Q: What surface of the target does the binder cover? The target is an adenine phosphoribosyltransferase from a Euryarchaeota archaeon, and the binder is a 67-residue helical minibinder.

Target sequence: MDALSRLRESLSKAPVMWKGDYPYFIHPITDGVPRLEPEILSAVLQLSSKLVEWENIDLVLGIEAMGLPLCAPLSIEASKPLVVARKRSYGLDGEVVIDQTTGYSKGEMYLNDISKDERILILDDVLSTGGTIRSVIDGVKRAGATVVQVITVIEKGPGLAVLQKEMPDIKFDSLIKVEMDGSNITIMD

Starting binder sequence: QTAVEALRELARQMTDPSELYDVGYEYIGDPELAEVALDFLYQALNESDSSQERDAAEHAILKARAQ

Backbone model:
């Protein structure tokens, strides 16, 4: 079974629960439960790595928490450093604050150790509304660096297309697209 | 007033993004409680550990603000 078929089969078995009118599915890639089998992680890395011109990447950026299981092994495989968007401030020189909300400092994210002119790949588990990804891209820009590519394992809803139209200089890719049709989630293709 | 104050204190104490979301979503349609319901949804966004949790909270916030 090839990498894409293995990943699609795994996702098709994920239980779905509704959070209000938001369809939420539970999968090791998105939630860390149940256990993440090495074959599934390997499939994500294989498919993701094929989409990247690694000579154009200085740095991999992962988003806490569920971006990290993807980005850590990718960093090793590609021999590229990893930086993490954290929910905690360390107060280091050059730290950039990513404000995801107004009025609550607890929900802010923080970037550290991004150098000017670095070319960044973001790999994340799910992109839906795109709000978090947009905020991280802005934070990287404020650090003087550039996001050149965003890869998400799962594309859910219209946010990726909206971001790609809004930011044509960034390459947005997804490994699997799901659609929401009424109360159901359909794996596309 | 007392109910609103009690809910705000609860929002400050809660850390589970799923519970915060459920409360925010439940009360967002009540004109008296809508402002505090947004506090729950923003806190859910802030406490989220996953992209899906953040996206759910953002979706609810954007929908409420469009009203």

A: The binder's fourth helix lies between the target's strand-and-turn segment, K19 to F25, and its polar stretch from D124 to T132. Helix 2 flanks target K19 and G20, while helix 3 and the following loop reach target A65, K87 and the region around K106. All structures and changes in binding here are predictions, not measurements.

Q: Is Q52R+D55E worth synthesizing for tighter binding?

A: No, it is predicted to bind worse, and it has no reliable pose. In the starting binder, Q52 hydrogen-bonds to target T30, D31, K156 and the F25 backbone, while D55 bonds to target T129 and the S128 backbone. Longer side chains may overshoot these closely spaced partners.

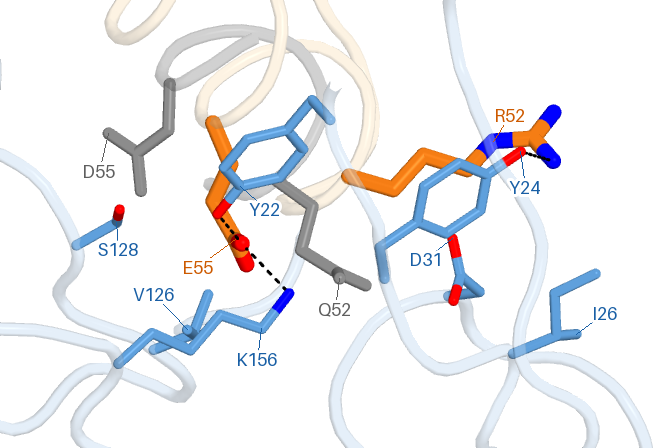
Q52R+D55E near target Y22, D31, S128 and K156, with old side chains gray, new ones orange and target residues blue. The close-ups each come from a single predicted structure, whose polar contacts are dashed; a bond that most other predictions lack is treated as absent in the text.

Q: Relative to the starting design, is Y21I+E47L tighter or looser?

A: Much tighter, by prediction, so both mutations carry forward. Binder I21 still rests against target K19, though the tyrosine's bond to that backbone is gone. L47 only grazes target K87, and the backbone bond to K87 now comes from binder N46. Binder Y25 also gains contact with target K19. Hydrophobic side chains may suit the lysines' carbon stems, but the contacts do not explain so large a gain.

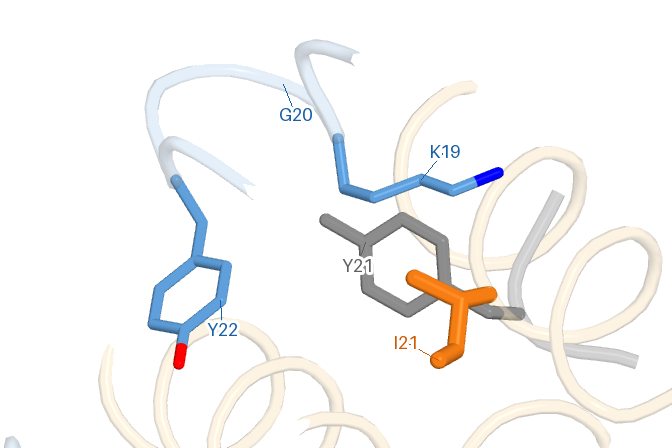
Y21I beside target K19, G20 and Y22.

Q: What does I21F+S51T+E58K+L62Y do to binding?

A: It sharply weakens predicted binding. Binder F21 extends to target G20, but T51 exchanges a hydrogen bond to target D124 for contact with V126. K58 gives up the glutamate's bonds to target T129 and T132, and Y62 loses the leucine's contact with T129. The accumulated losses along helix 4 are a plausible cause.

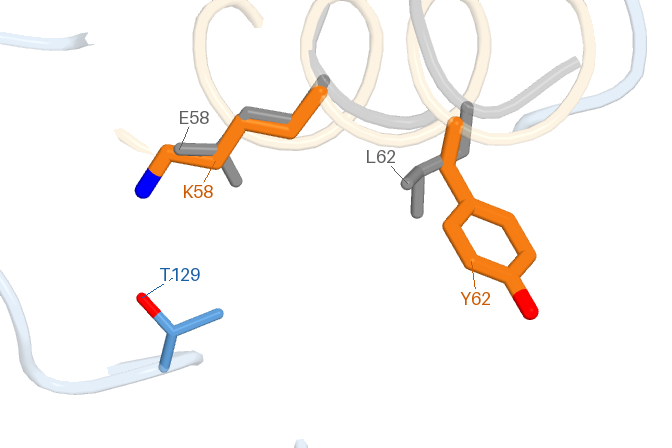
E58K and L62Y near target T129, with the old binder overlaid on the new pose.

Q: Is L45V+E58N+I61W affinity-enhancing, affinity-reducing or neutral?

A: Affinity-reducing, in the prediction. Binder V45 loses the leucine's faint contact with target K87, K106 and G107. N58 touches target T129 without the glutamate's hydrogen bonds, and position 61 has no lasting target contact with either side chain. No single mutation can be blamed.

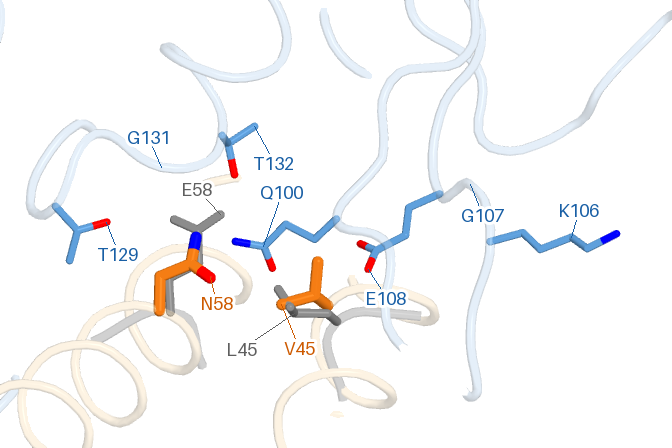
E58N and L45V with target K106, G107, T129 and T132.

Q: Should L47M+A56L bind worse than the best design so far?

A: Yes, it is expected to. Binder M47 skims target K87 just as leucine does. L56 reaches target K19 and Y24 as well as Y22, the alanine's partner, but binder I21 loses K19 and binder E53 loses Y24. The larger side chain may displace its neighbors, so added contact need not mean a better fit.

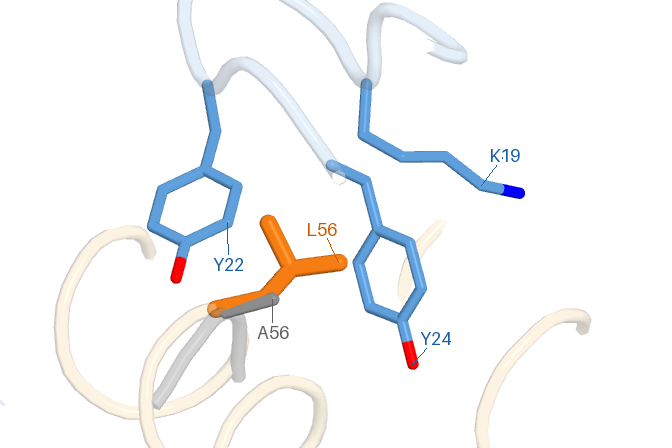
A56L against target K19, Y22 and Y24.

Q: How does E53D+R54M+L62I look for binding?

A: Very poor: predicted binding falls steeply. Binder D53 adds a hydrogen bond to target Y24, and I62 keeps the contact with target T129. M54 lies against target T132 but cannot replace the arginine's bond to the target E64 backbone, and binder D55 loses its bond to target Y22. Removing arginine from an acidic neighborhood is the likeliest cost, though it is not isolated.

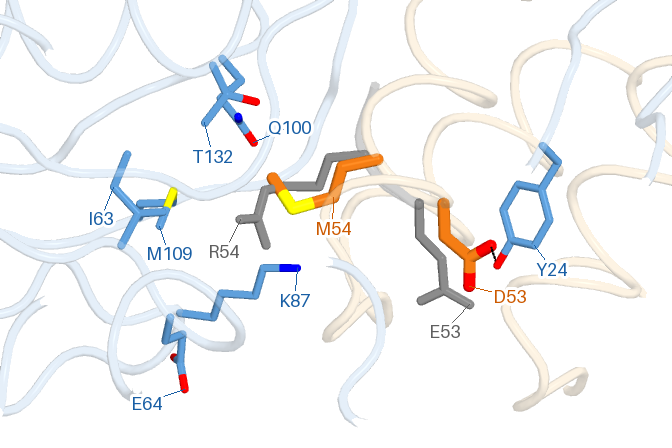
R54M and E53D with target Y24, E64 and T132.

Q: Is D55W+K63R worth making?

A: No, it probably binds far worse, and the model cannot place it with confidence. Binder D55 bonds to target Y22, T129 and the backbone of S128 and T129, a cradle suited to a small carboxylate and probably too tight for tryptophan. R63 retains the charge that pairs binder K63 with target D21, making it the lesser suspect.

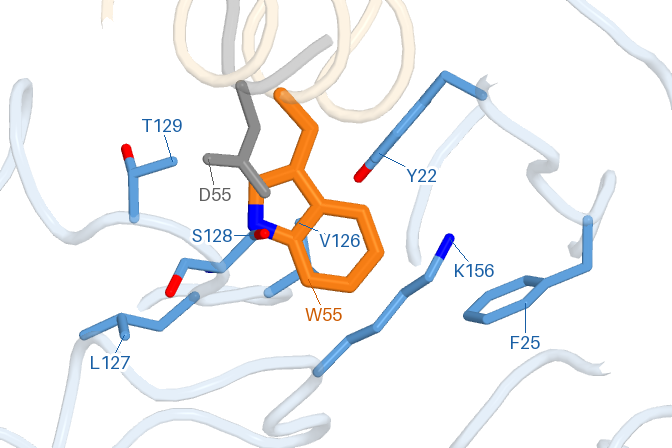
D55W among target Y22, S128 and T129.

Q: Is I21P+E53H tighter or looser than the best design so far?

A: Far looser in the prediction, with no trustworthy pose. Binder I21 normally rests on target K19, and binder E53 on target Y24. Proline lacks the backbone hydrogen that a helix uses for bonding and may distort helix 2, although the histidine could also contribute.

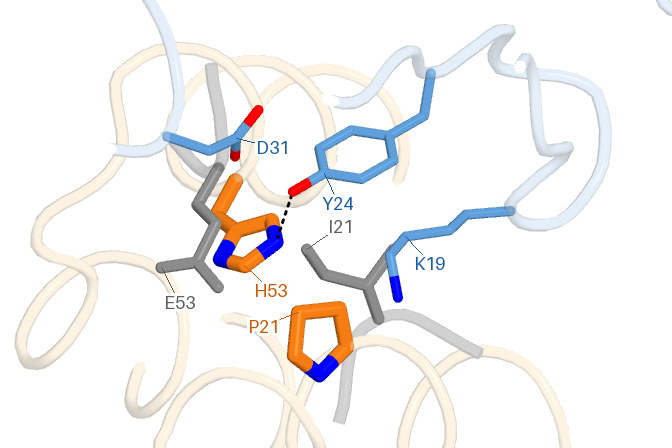
E53H and I21P near target K19, Y24 and D31.

Q: What does Y25I+Y42R+S48T+K63E do?

A: It greatly weakens modelled binding. Binder I25 keeps target K19 but loses G20, and R42 abandons the tyrosine's contact with target Y104 and K106. T48 preserves the backbone bond to target K87, while E63 breaks the salt bridge to target D21. Losing aromatic surface and reversing that charge could both matter.

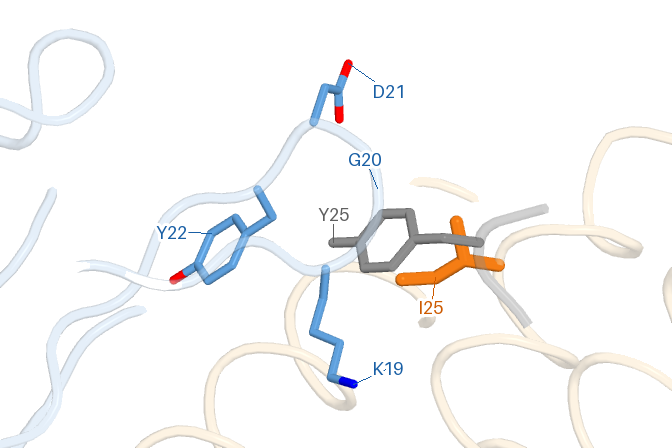
Y25I beside target K19, G20, D21 and Y22.

Q: How would you classify E58N+H59N?

A: Neutral by prediction, so neither mutation is kept. Binder N59 reproduces the histidine's hydrogen bond to target D21 and its contact with Y22. N58 merely brushes target T129 and T132, so the glutamate's bonds there appear dispensable. That suggests the earlier setbacks involving position 58 reflect more than the loss of those bonds.

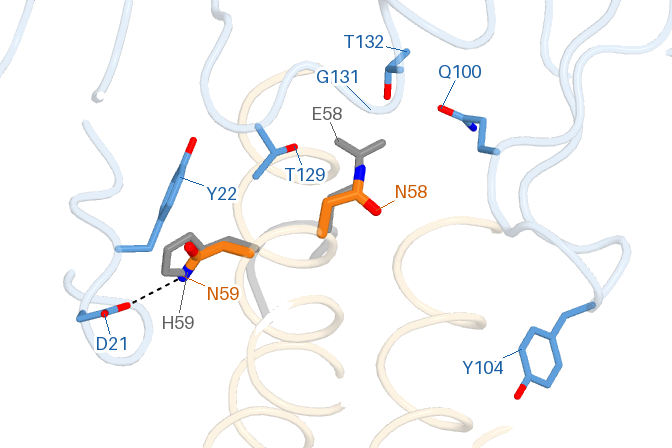
E58N+H59N with target D21, Y22, T129 and T132.

Q: Should S18K+L45A+E53D bind worse than the best design so far?

A: Yes, far worse according to the model, which finds no dependable pose. Binder S18 hydrogen-bonds to target K19, so a lysine there could bring repulsion. A45 trims a side chain with only marginal target contact, and D53 shortens one that lies on target Y24. Their separate effects are unknown.

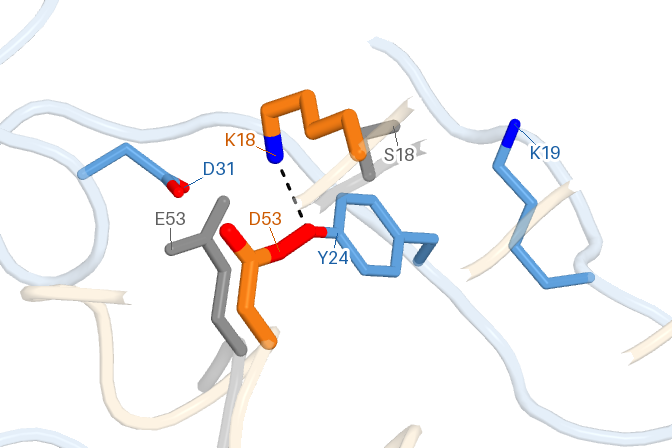
S18K and E53D near target K19, Y24 and D31.

Q: How does S51Y+A56S look?

A: Very poor, with much weaker predicted binding and an uncertain pose. Binder S51 bonds to target D124 at close quarters, where a tyrosine ring probably has no room. S56 also puts a hydroxyl where alanine's methyl meets the ring of target Y22.

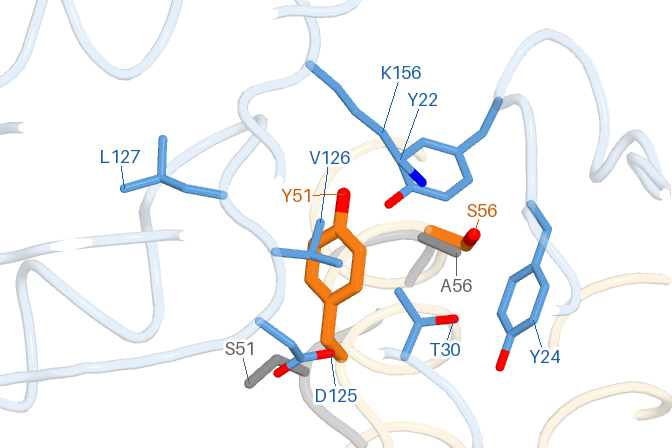
S51Y+A56S overlaid on the earlier design's pose, near target Y22, D125 and V126.

Q: Is Y25W+D49E+E53D worth synthesizing for tighter binding?

A: Probably not; predicted binding is about unchanged, and the mutations are left behind. Binder W25 covers target K19 and G20 as tyrosine does, adding a bond to the K19 backbone. E49 keeps the backbone pairing with target A65, and D53 swaps packing on target Y24 for a hydrogen bond. E53D is tolerated here, which points toward its companion mutations in the earlier losses.

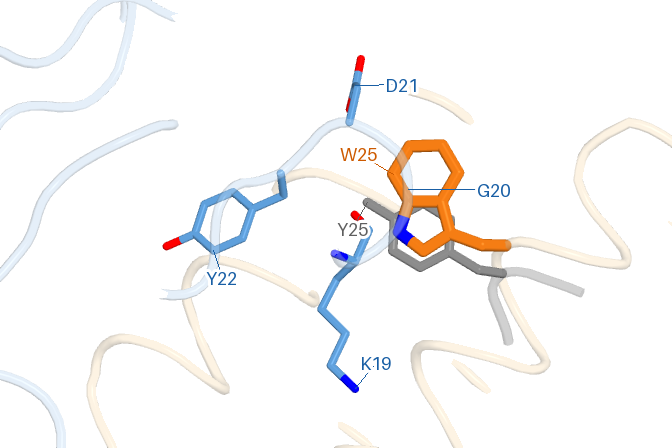
Y25W beside target K19, G20, D21 and Y22.

Q: Is T15D+S50H+L62E tighter or looser?

A: Tighter, as modelled, and it becomes the best design so far. Binder H50 keeps the serine's contact with target M66 and adds hydrogen bonds to target Y24 and D31, although binder E53 slips off Y24. E62 touches target T129 as leucine does, and position 15 stays clear of the target. Histidine's longer polar reach is the most visible explanation, but it is not tested alone.

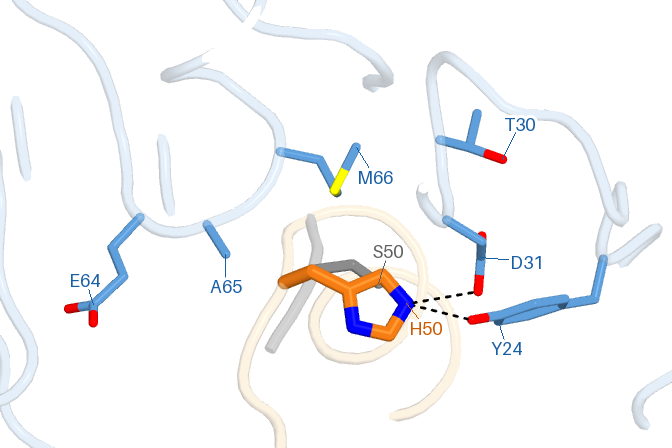
S50H among target Y24, D31 and M66.

Q: What does A3P+D22N+L45K+A60H do to binding?

A: It strengthens predicted binding, and these mutations are kept too. Binder A60 has no lasting target contact, whereas H60 bonds to target D21 and the backbone of K19 and D21, and rests on G20. N22 trades a salt bridge with target K19 for a bond to the G20 backbone. K45 reaches the backbone of target Q100, and position 3 stays away from the interface. The new backbone bonds may outweigh the losses, which include binder S18's bonds to target K19.

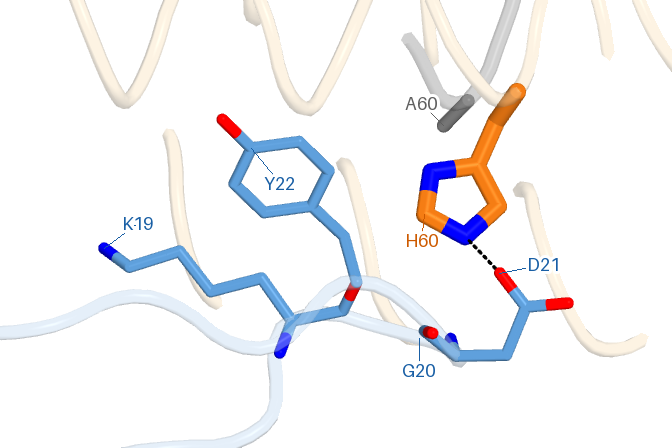
A60H at the turn formed by target K19, G20, D21 and Y22.

Q: Which design is best overall?

A: That last one, combining Y21I+E47L, T15D+S50H+L62E and A3P+D22N+L45K+A60H. It is predicted to bind far better than the start, with a confidently modelled interface.

Final binder sequence: QTPVEALRELARQMDDPSELINVGYEYIGDPELAEVALDFLYQAKNLSDHSQERDAAEHHIEKARAQ

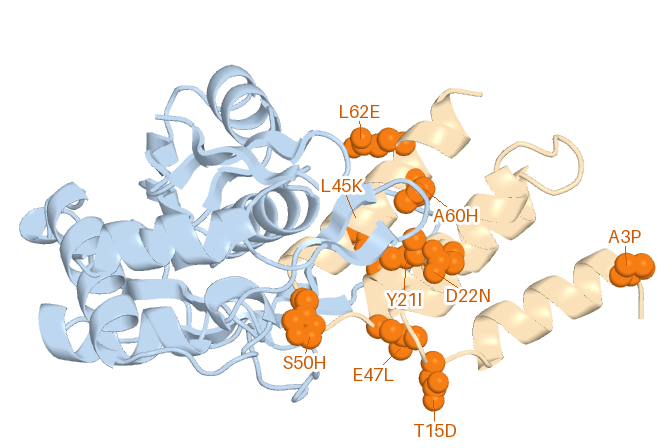
The final complex, with the target pale blue, the binder pale orange and side chains that differ from the start as orange spheres.

Q: What does this target want from a binder?

A: The predictions favor a compact, polar core on helix 4: S51 against target D124 and D125, Q52 by target F25 and K156, R54 at the target E64 backbone, and D55 in the target's S128 to G130 loop. A small A56 suits target Y22. Every design that alters these positions fares worse, though always alongside other mutations.

Around that core, the favored design has hydrophobic residues at binder positions 21 and 47, aromatics at 25 and 42, and a positive charge at 63 facing target D21. Its additions include polar side chains that reach further: H50 toward target D31, H60 toward the target's K19 to D21 turn, and K45 toward target Q100. Binder positions 49, 53, 58 and 59 appear to accept some polar substitutions.

The predictions argue against bulk at binder positions 51, 52, 55 and 56, proline in helix 2, and like charges facing target K19 or D21.